# Designing a nanobody against ribosomal protein bS16

The surface covered by this nanobody is mostly helical, with strand and loop residues alongside. It belongs to bS16, a protein of the small ribosomal subunit of Lactobacillus acidophilus. All structures here are modelled, and every binding outcome is a prediction drawn from them, not a measurement.

Target sequence: MSVKIRMHRAGAKRKPFYRIVVADSRMPRDGRFIEQVGYYNPVSQPKELKLDEDKIFEWLQKGAQPSDTVRSLLSGAGLMAKLHDAKYNK

Starting nanobody: QWQLVESGGGLVQAGGSLRLSCTASGFTFSSYNMGWYRQTAGNEREWVAFILRDGIISYADSVKGRFTISRDNAKNTVYLQMNSLKPEDTAVYYCAAYRASSPRISHWGQGTPVTVSS

Predicted starting complex, target first:
Amino acid sequence: MSVKIRMHRAGAKRKPFYRIVVADSRMPRDGRFIEQVGYYNPVSQPKELKLDEDKIFEWLQKGAQPSDTVRSLLSGAGLMAKLHDAKYNK
Amino acid sequence: QWQLVESGGGLVQAGGSLRLSCTASGFTFSSYNMGWYRQTAGNEREWVAFILRDGIISYADSVKGRFTISRDNAKNTVYLQMNSLKPEDTAVYYCAAYRASSPRISHWGQGTPVTVSS
Repeated sequence: MSVKIRMHRAGAKRKPFYRIVVADSRMPRDGRFIEQVGYYNPVSQPKELKLDEDKIFEWLQKGAQPSDTVRSLLSGAGLMAKLHDAKYNK
Repeated sequence: QWQLVESGGGLVQAGGSLRLSCTASGFTFSSYNMGWYRQTAGNEREWVAFILRDGIISYADSVKGRFTISRDNAKNTVYLQMNSLKPEDTAVYYCAAYRASSPRISHWGQGTPVTVSS
């Protein structure tokens, strides 16, 4: 019953594309997921990362656990600090 | 004792270019995510670009296509190449280092001012 936010590899064999997804932790990394909340295209110029911050924030408040990579993305964009402040401010 | 030292800031005319550098010491550089942030007076710092330890790169929409972040782990240095500069890019630019485990960025440089005149 654990929900994670993690990278989900899609695309072709030599054209990687990643979905950022909310998934049951027992599911295979690249299997079924509950909802897509972003993507990363490592082969575009410039490389493209999109995060649906509102959806991600809602899932984090419900207790979803980001993987280390996803946590790094969110921390760089300041979303982890926003979450921390929302939980522990007045 | 860790240290982050920025350089390369200054005054430049609109349309011009600058290259910022940030050299790190006192921690294992290759195991940290690196980023560039900027701040104008009276405002919070905003992210500009970051490069994760595994090579994932992201840019703020306002700089996408104009700025390029890169890192050289052998030199413990992260770079920000800023092209096609606009007056709204005027800010103090900060280098930052962080790991996934912390909700806040813990390692900041002193900042290097960038002024873009019209």

Numbering runs sequentially along each chain and follows no antibody scheme. The binder's CDR3 lies along the target helices from D68 to D85, while CDR2 reaches from target S72 and L73 across to Y40, P46 and L49. Each variant is compared with its parent, the best design up to that point.

## Y to W at position 98

Binder Y98, in CDR3, hydrogen bonds to the backbone of target S72 and rests against S72, S75 and G76. The tryptophan variant is predicted to be an improved binder and becomes the parent.

W98 keeps the hydrogen bond but packs only against G76, and binder W47 and P103 lose contact with target A77 and H84, respectively. The gain may come from how the broad indole fits over glycine, which leaves the helix backbone exposed.

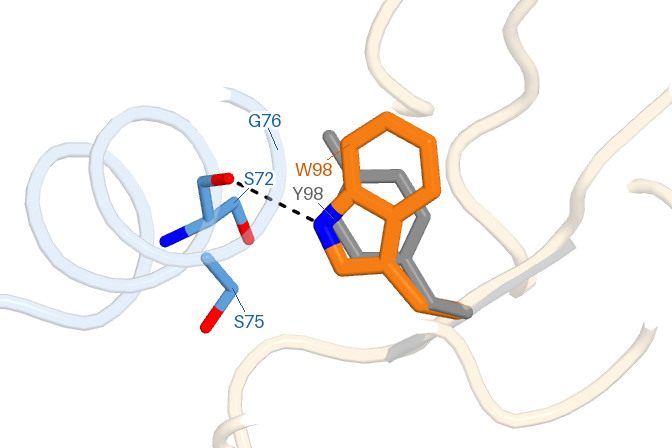
Y to W at position 98, with the old side chain gray, the new one orange, and target S72, S75 and G76 blue. In every panel, a dashed line is a polar contact in that particular model; the description keeps to bonds found in a majority of the models.

## W to F at position 98

Binder W98 covers target G76 and bonds to the S72 backbone. Following mutation to phenylalanine, predicted binding is reduced, so W98 stays.

F98 touches target S75 and G76, and the binder's W47 and P103 contacts return. Its ring cannot donate a hydrogen bond, however, which probably accounts for the loss.

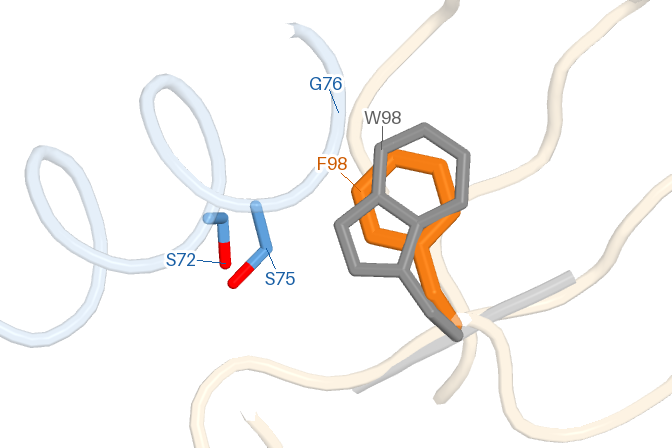
W to F at position 98, with target S72, S75 and G76.

## S to A at position 58

Binder S58, in CDR2, lies against target L49. Once alanine is introduced, the nanobody is expected to bind more tightly, and the mutation is carried forward.

A58 still meets L49, while binder W47 regains target A77 and binder P103 regains target H84. A methyl group plausibly suits the nonpolar leucine better than a hydroxyl does.

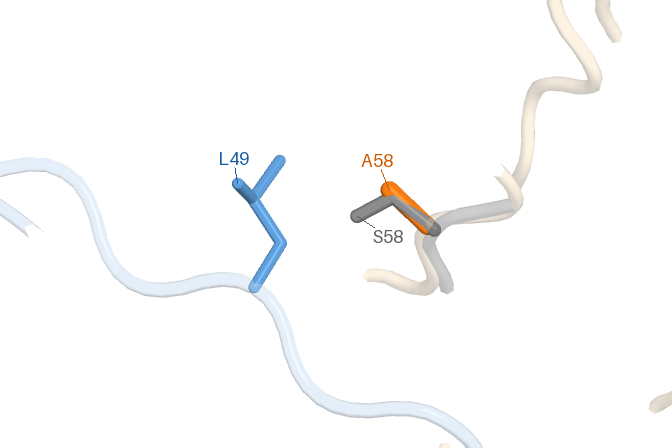
S to A at position 58, with target L49.

## I to P at position 105

Binder I105, in CDR3, only grazes target S75 and G76. Proline makes predicted binding stronger and joins the parent.

P105 just brushes S75, and the salt bridge from binder D61 to target K50 disappears. These contacts do not explain the gain, though proline restricts the backbone and may steady the loop.

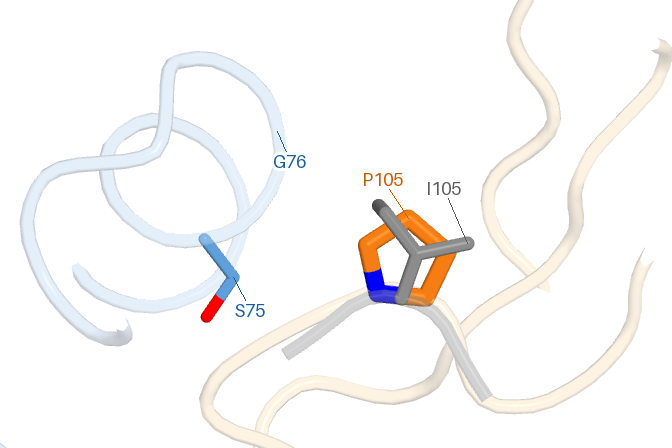
I to P at position 105, with target S75 and G76.

## I to Y at position 57

Binder I57, in CDR2, makes a backbone hydrogen bond to target Y40 and leans on K47. With tyrosine, the modelled complex is likely far looser than with the parent, and I57 is retained.

Y57 keeps the K47 contact but loses the hydrogen bond. Isoleucine's branched side chain favors an extended backbone, so the bulkier tyrosine may shift the main chain out of alignment.

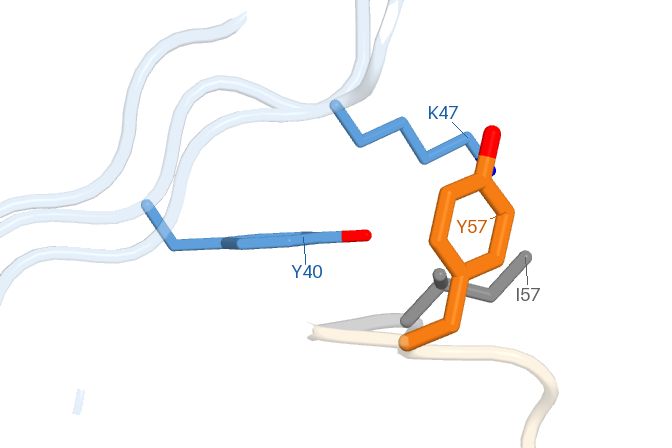
I to Y at position 57, with target Y40 and K47.

## N to T at position 33

Binder N33, in CDR1, hydrogen bonds to target S72. The threonine variant is predicted to be about equivalent to the parent, which stays unchanged.

The shorter T33 scarcely reaches S72. Target T69 loses a hydrogen bond from binder D54 but gains packing from binder L52. Either these bonds contribute little or the new packing compensates.

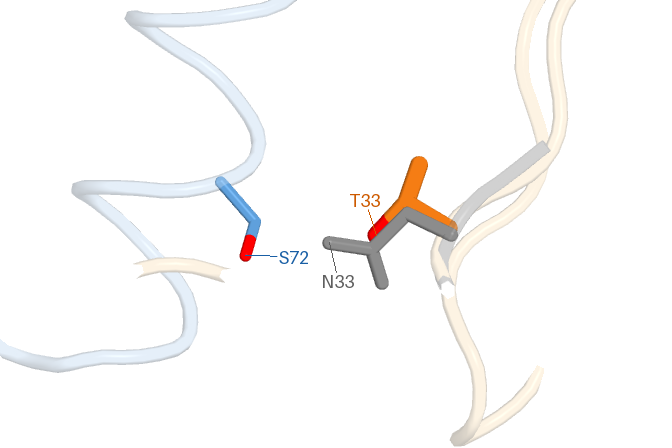
N to T at position 33, with target S72.

## R to S at position 53

Binder R53, in CDR2, has no stable contact with the target. Following mutation to serine, computed binding is essentially unaltered, and R53 remains.

S53 makes no lasting contact either, which probably explains why length and charge can be removed without cost.

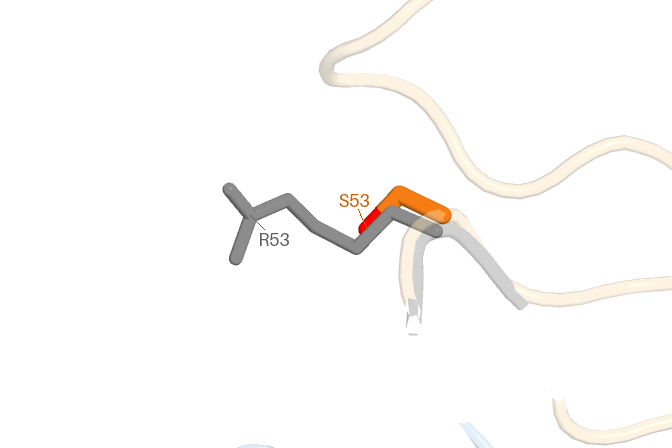
R to S at position 53, with no target residue close enough to draw.

## S to D at position 102

Binder S102, in CDR3, hydrogen bonds through its backbone to target S75. With aspartate in place, the nanobody is predicted to bind neither more tightly nor more weakly, so S102 stays.

D102 preserves the bond, presumably because it depends on the main chain. Binder A100 loses contact with target R71 at no evident cost.

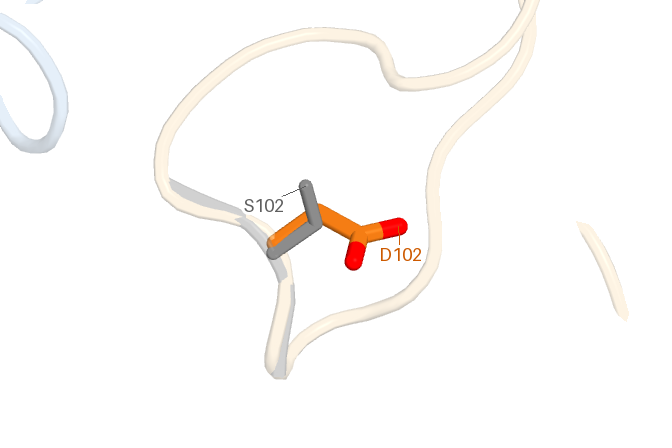
S to D at position 102, with no target residue near enough to show.

## R to K at position 53

The parent's R53 has no steady partner on the target. Lysine makes predicted binding no different and is not adopted.

K53 keeps the positive charge and likewise finds no partner. Together with the serine result, this suggests a tolerant position.

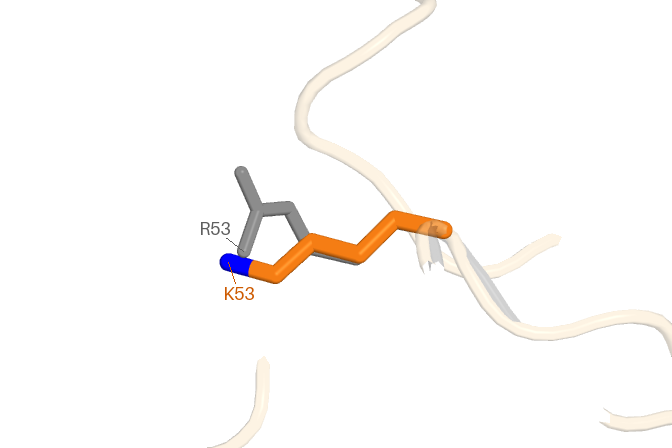
R to K at position 53, with no target residue within drawing range.

## R to L at position 104

Binder R104, in CDR3, rests on target A81 and forms a salt bridge with D85. The modelled complex bearing leucine is likely looser than the parent's, so arginine is kept.

L104 still meets A81 but cannot pair with D85, and binder P103 slips away from target H84. Losing the charge pair with nothing in return is a plausible cause.

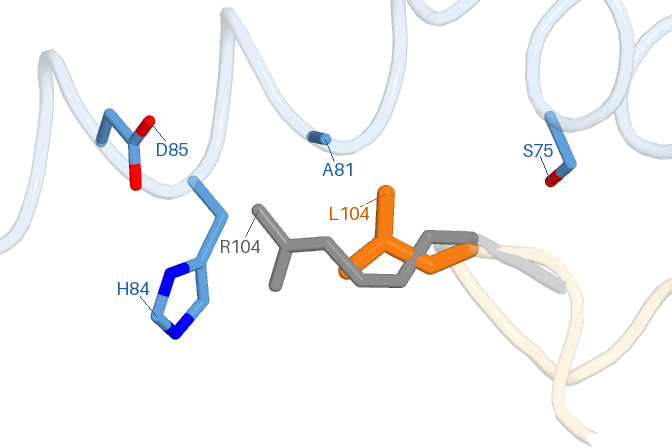
R to L at position 104, with target S75, A81, H84 and D85.

## P to W at position 103

Binder P103, in CDR3, sits against target M80 and H84 and shares a backbone-to-backbone hydrogen bond with A81. The tryptophan variant is predicted to bind much like the parent and is set aside.

W103 keeps these contacts and adds packing against A81, while binder F50 gains target A77. However, binder A100 loses target R71, and binder R104 loses both target A81 and the D85 salt bridge. The extra packing may offset those losses.

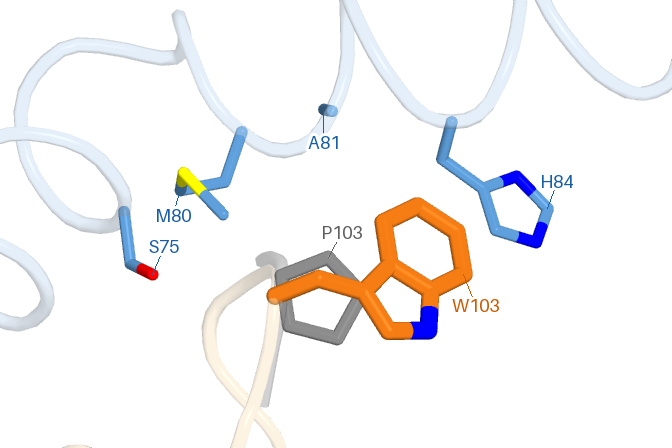
P to W at position 103, with target S75, M80, A81 and H84.

## S to D at position 101

Binder S101, in CDR3, makes only glancing contact with target R71. Following mutation to aspartate, predicted binding is about the same, and the parent stands.

D101 also just skims R71, and binder A100 stops touching that arginine. Despite the opposite charges, no salt bridge forms, which may be why nothing is gained.

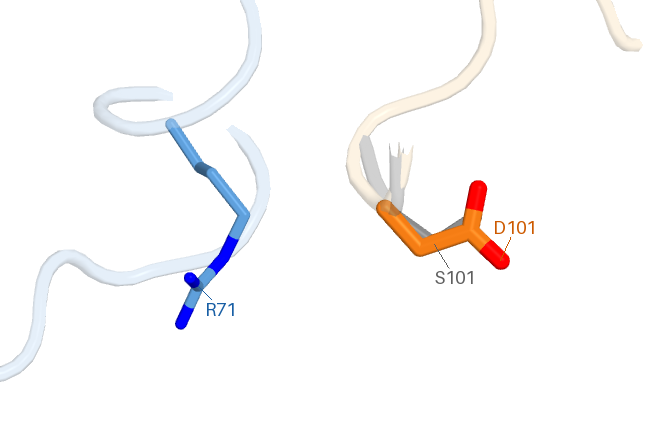
S to D at position 101, with target R71.

## F to S at position 50

Binder F50, in CDR2, covers target L73 and G76. Once serine is introduced, the nanobody becomes a weaker binder in the prediction, so F50 stays.

S50 hardly reaches G76, which binder W47 now contacts. Binder Y59 and A100 lose target P46 and R71, respectively. A small polar side chain probably leaves this nonpolar patch poorly covered.

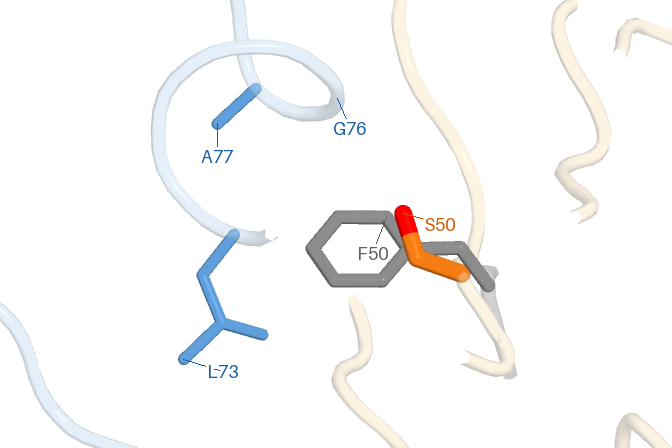
F to S at position 50, with target L73, G76 and A77.

## P to S at position 103

Binder P103 touches target M80 and H84 and bonds to the A81 backbone. Serine makes no appreciable difference to predicted binding, and proline remains.

S103 keeps M80 and the backbone bond but gives up H84, and binder A100 loses target R71. Proline, tryptophan and serine all preserve the bond and the M80 contact, suggesting that these matter more than side chain size.

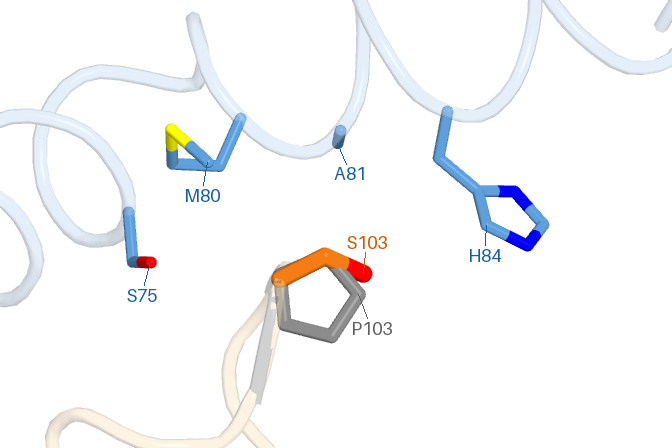
P to S at position 103, with target S75, M80, A81 and H84.

## W to S at position 98

Binder W98 lies over target G76 and hydrogen bonds to the S72 backbone. The modelled complex bearing serine is likely far looser than the parent's, and tryptophan is retained.

S98 has no stable target contact. Binder D54 also loses its bond to target T69, and binder A100 leaves target D68 and R71. The indole therefore seems to anchor the surrounding interface.

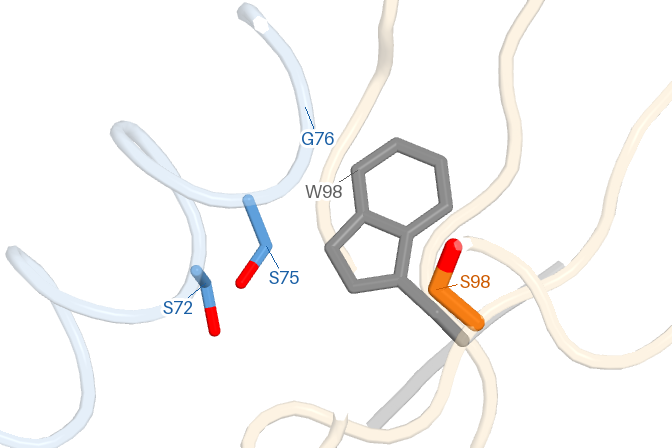
W to S at position 98, with target S72, S75 and G76.

## F to V at position 50

The ring of binder F50 spans target L73 and G76. The valine variant is predicted to be a compromised binder and is not kept.

V50 only brushes L73, and binder Y59 loses target P46. Since both valine and serine fall short, the site appears to need reach as well as nonpolar character.

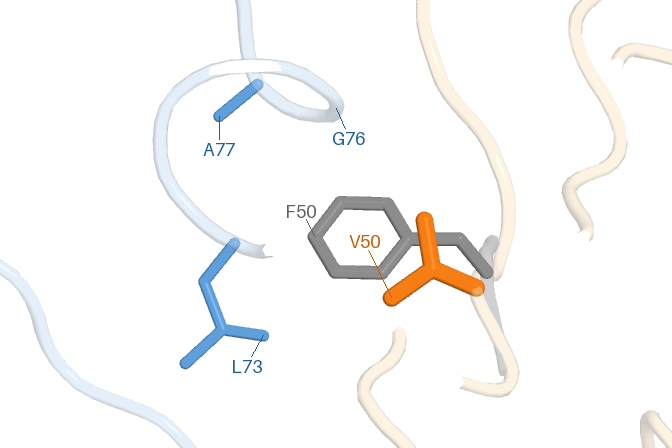
F to V at position 50, with target L73, G76 and A77.

## The resulting design

The best design carries Y to W at position 98, S to A at position 58 and I to P at position 105. It is predicted to bind far better than the starting nanobody, and its interface is modelled with confidence.

Final sequence: QWQLVESGGGLVQAGGSLRLSCTASGFTFSSYNMGWYRQTAGNEREWVAFILRDGIIAYADSVKGRFTISRDNAKNTVYLQMNSLKPEDTAVYYCAAWRASSPRPSHWGQGTPVTVSS

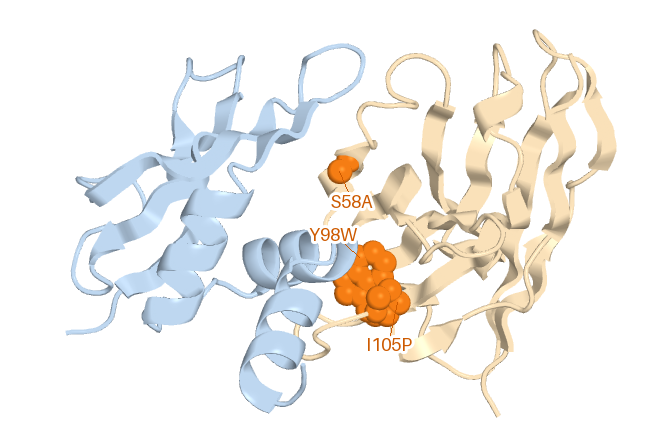
The final complex, with the target pale blue, the binder pale orange and the mutated side chains as orange spheres.

## What this target wants from a binder

The predictions favor large aromatic side chains over target S72, L73 and G76: binder W98, which also donates a hydrogen bond, and binder F50. Elsewhere on the binder, they favor I57 with its backbone bond to target Y40, a small nonpolar A58 against target L49, a positive R104 facing target D85, and proline at position 105.

Binder positions 33, 53, 101, 102 and 103 tolerate the mutations tried, without predicted gain. The predictions argue against shrinking positions 50 or 98, removing the donor at 98, placing tyrosine at 57, or giving up the salt bridge at 104 without compensating contacts.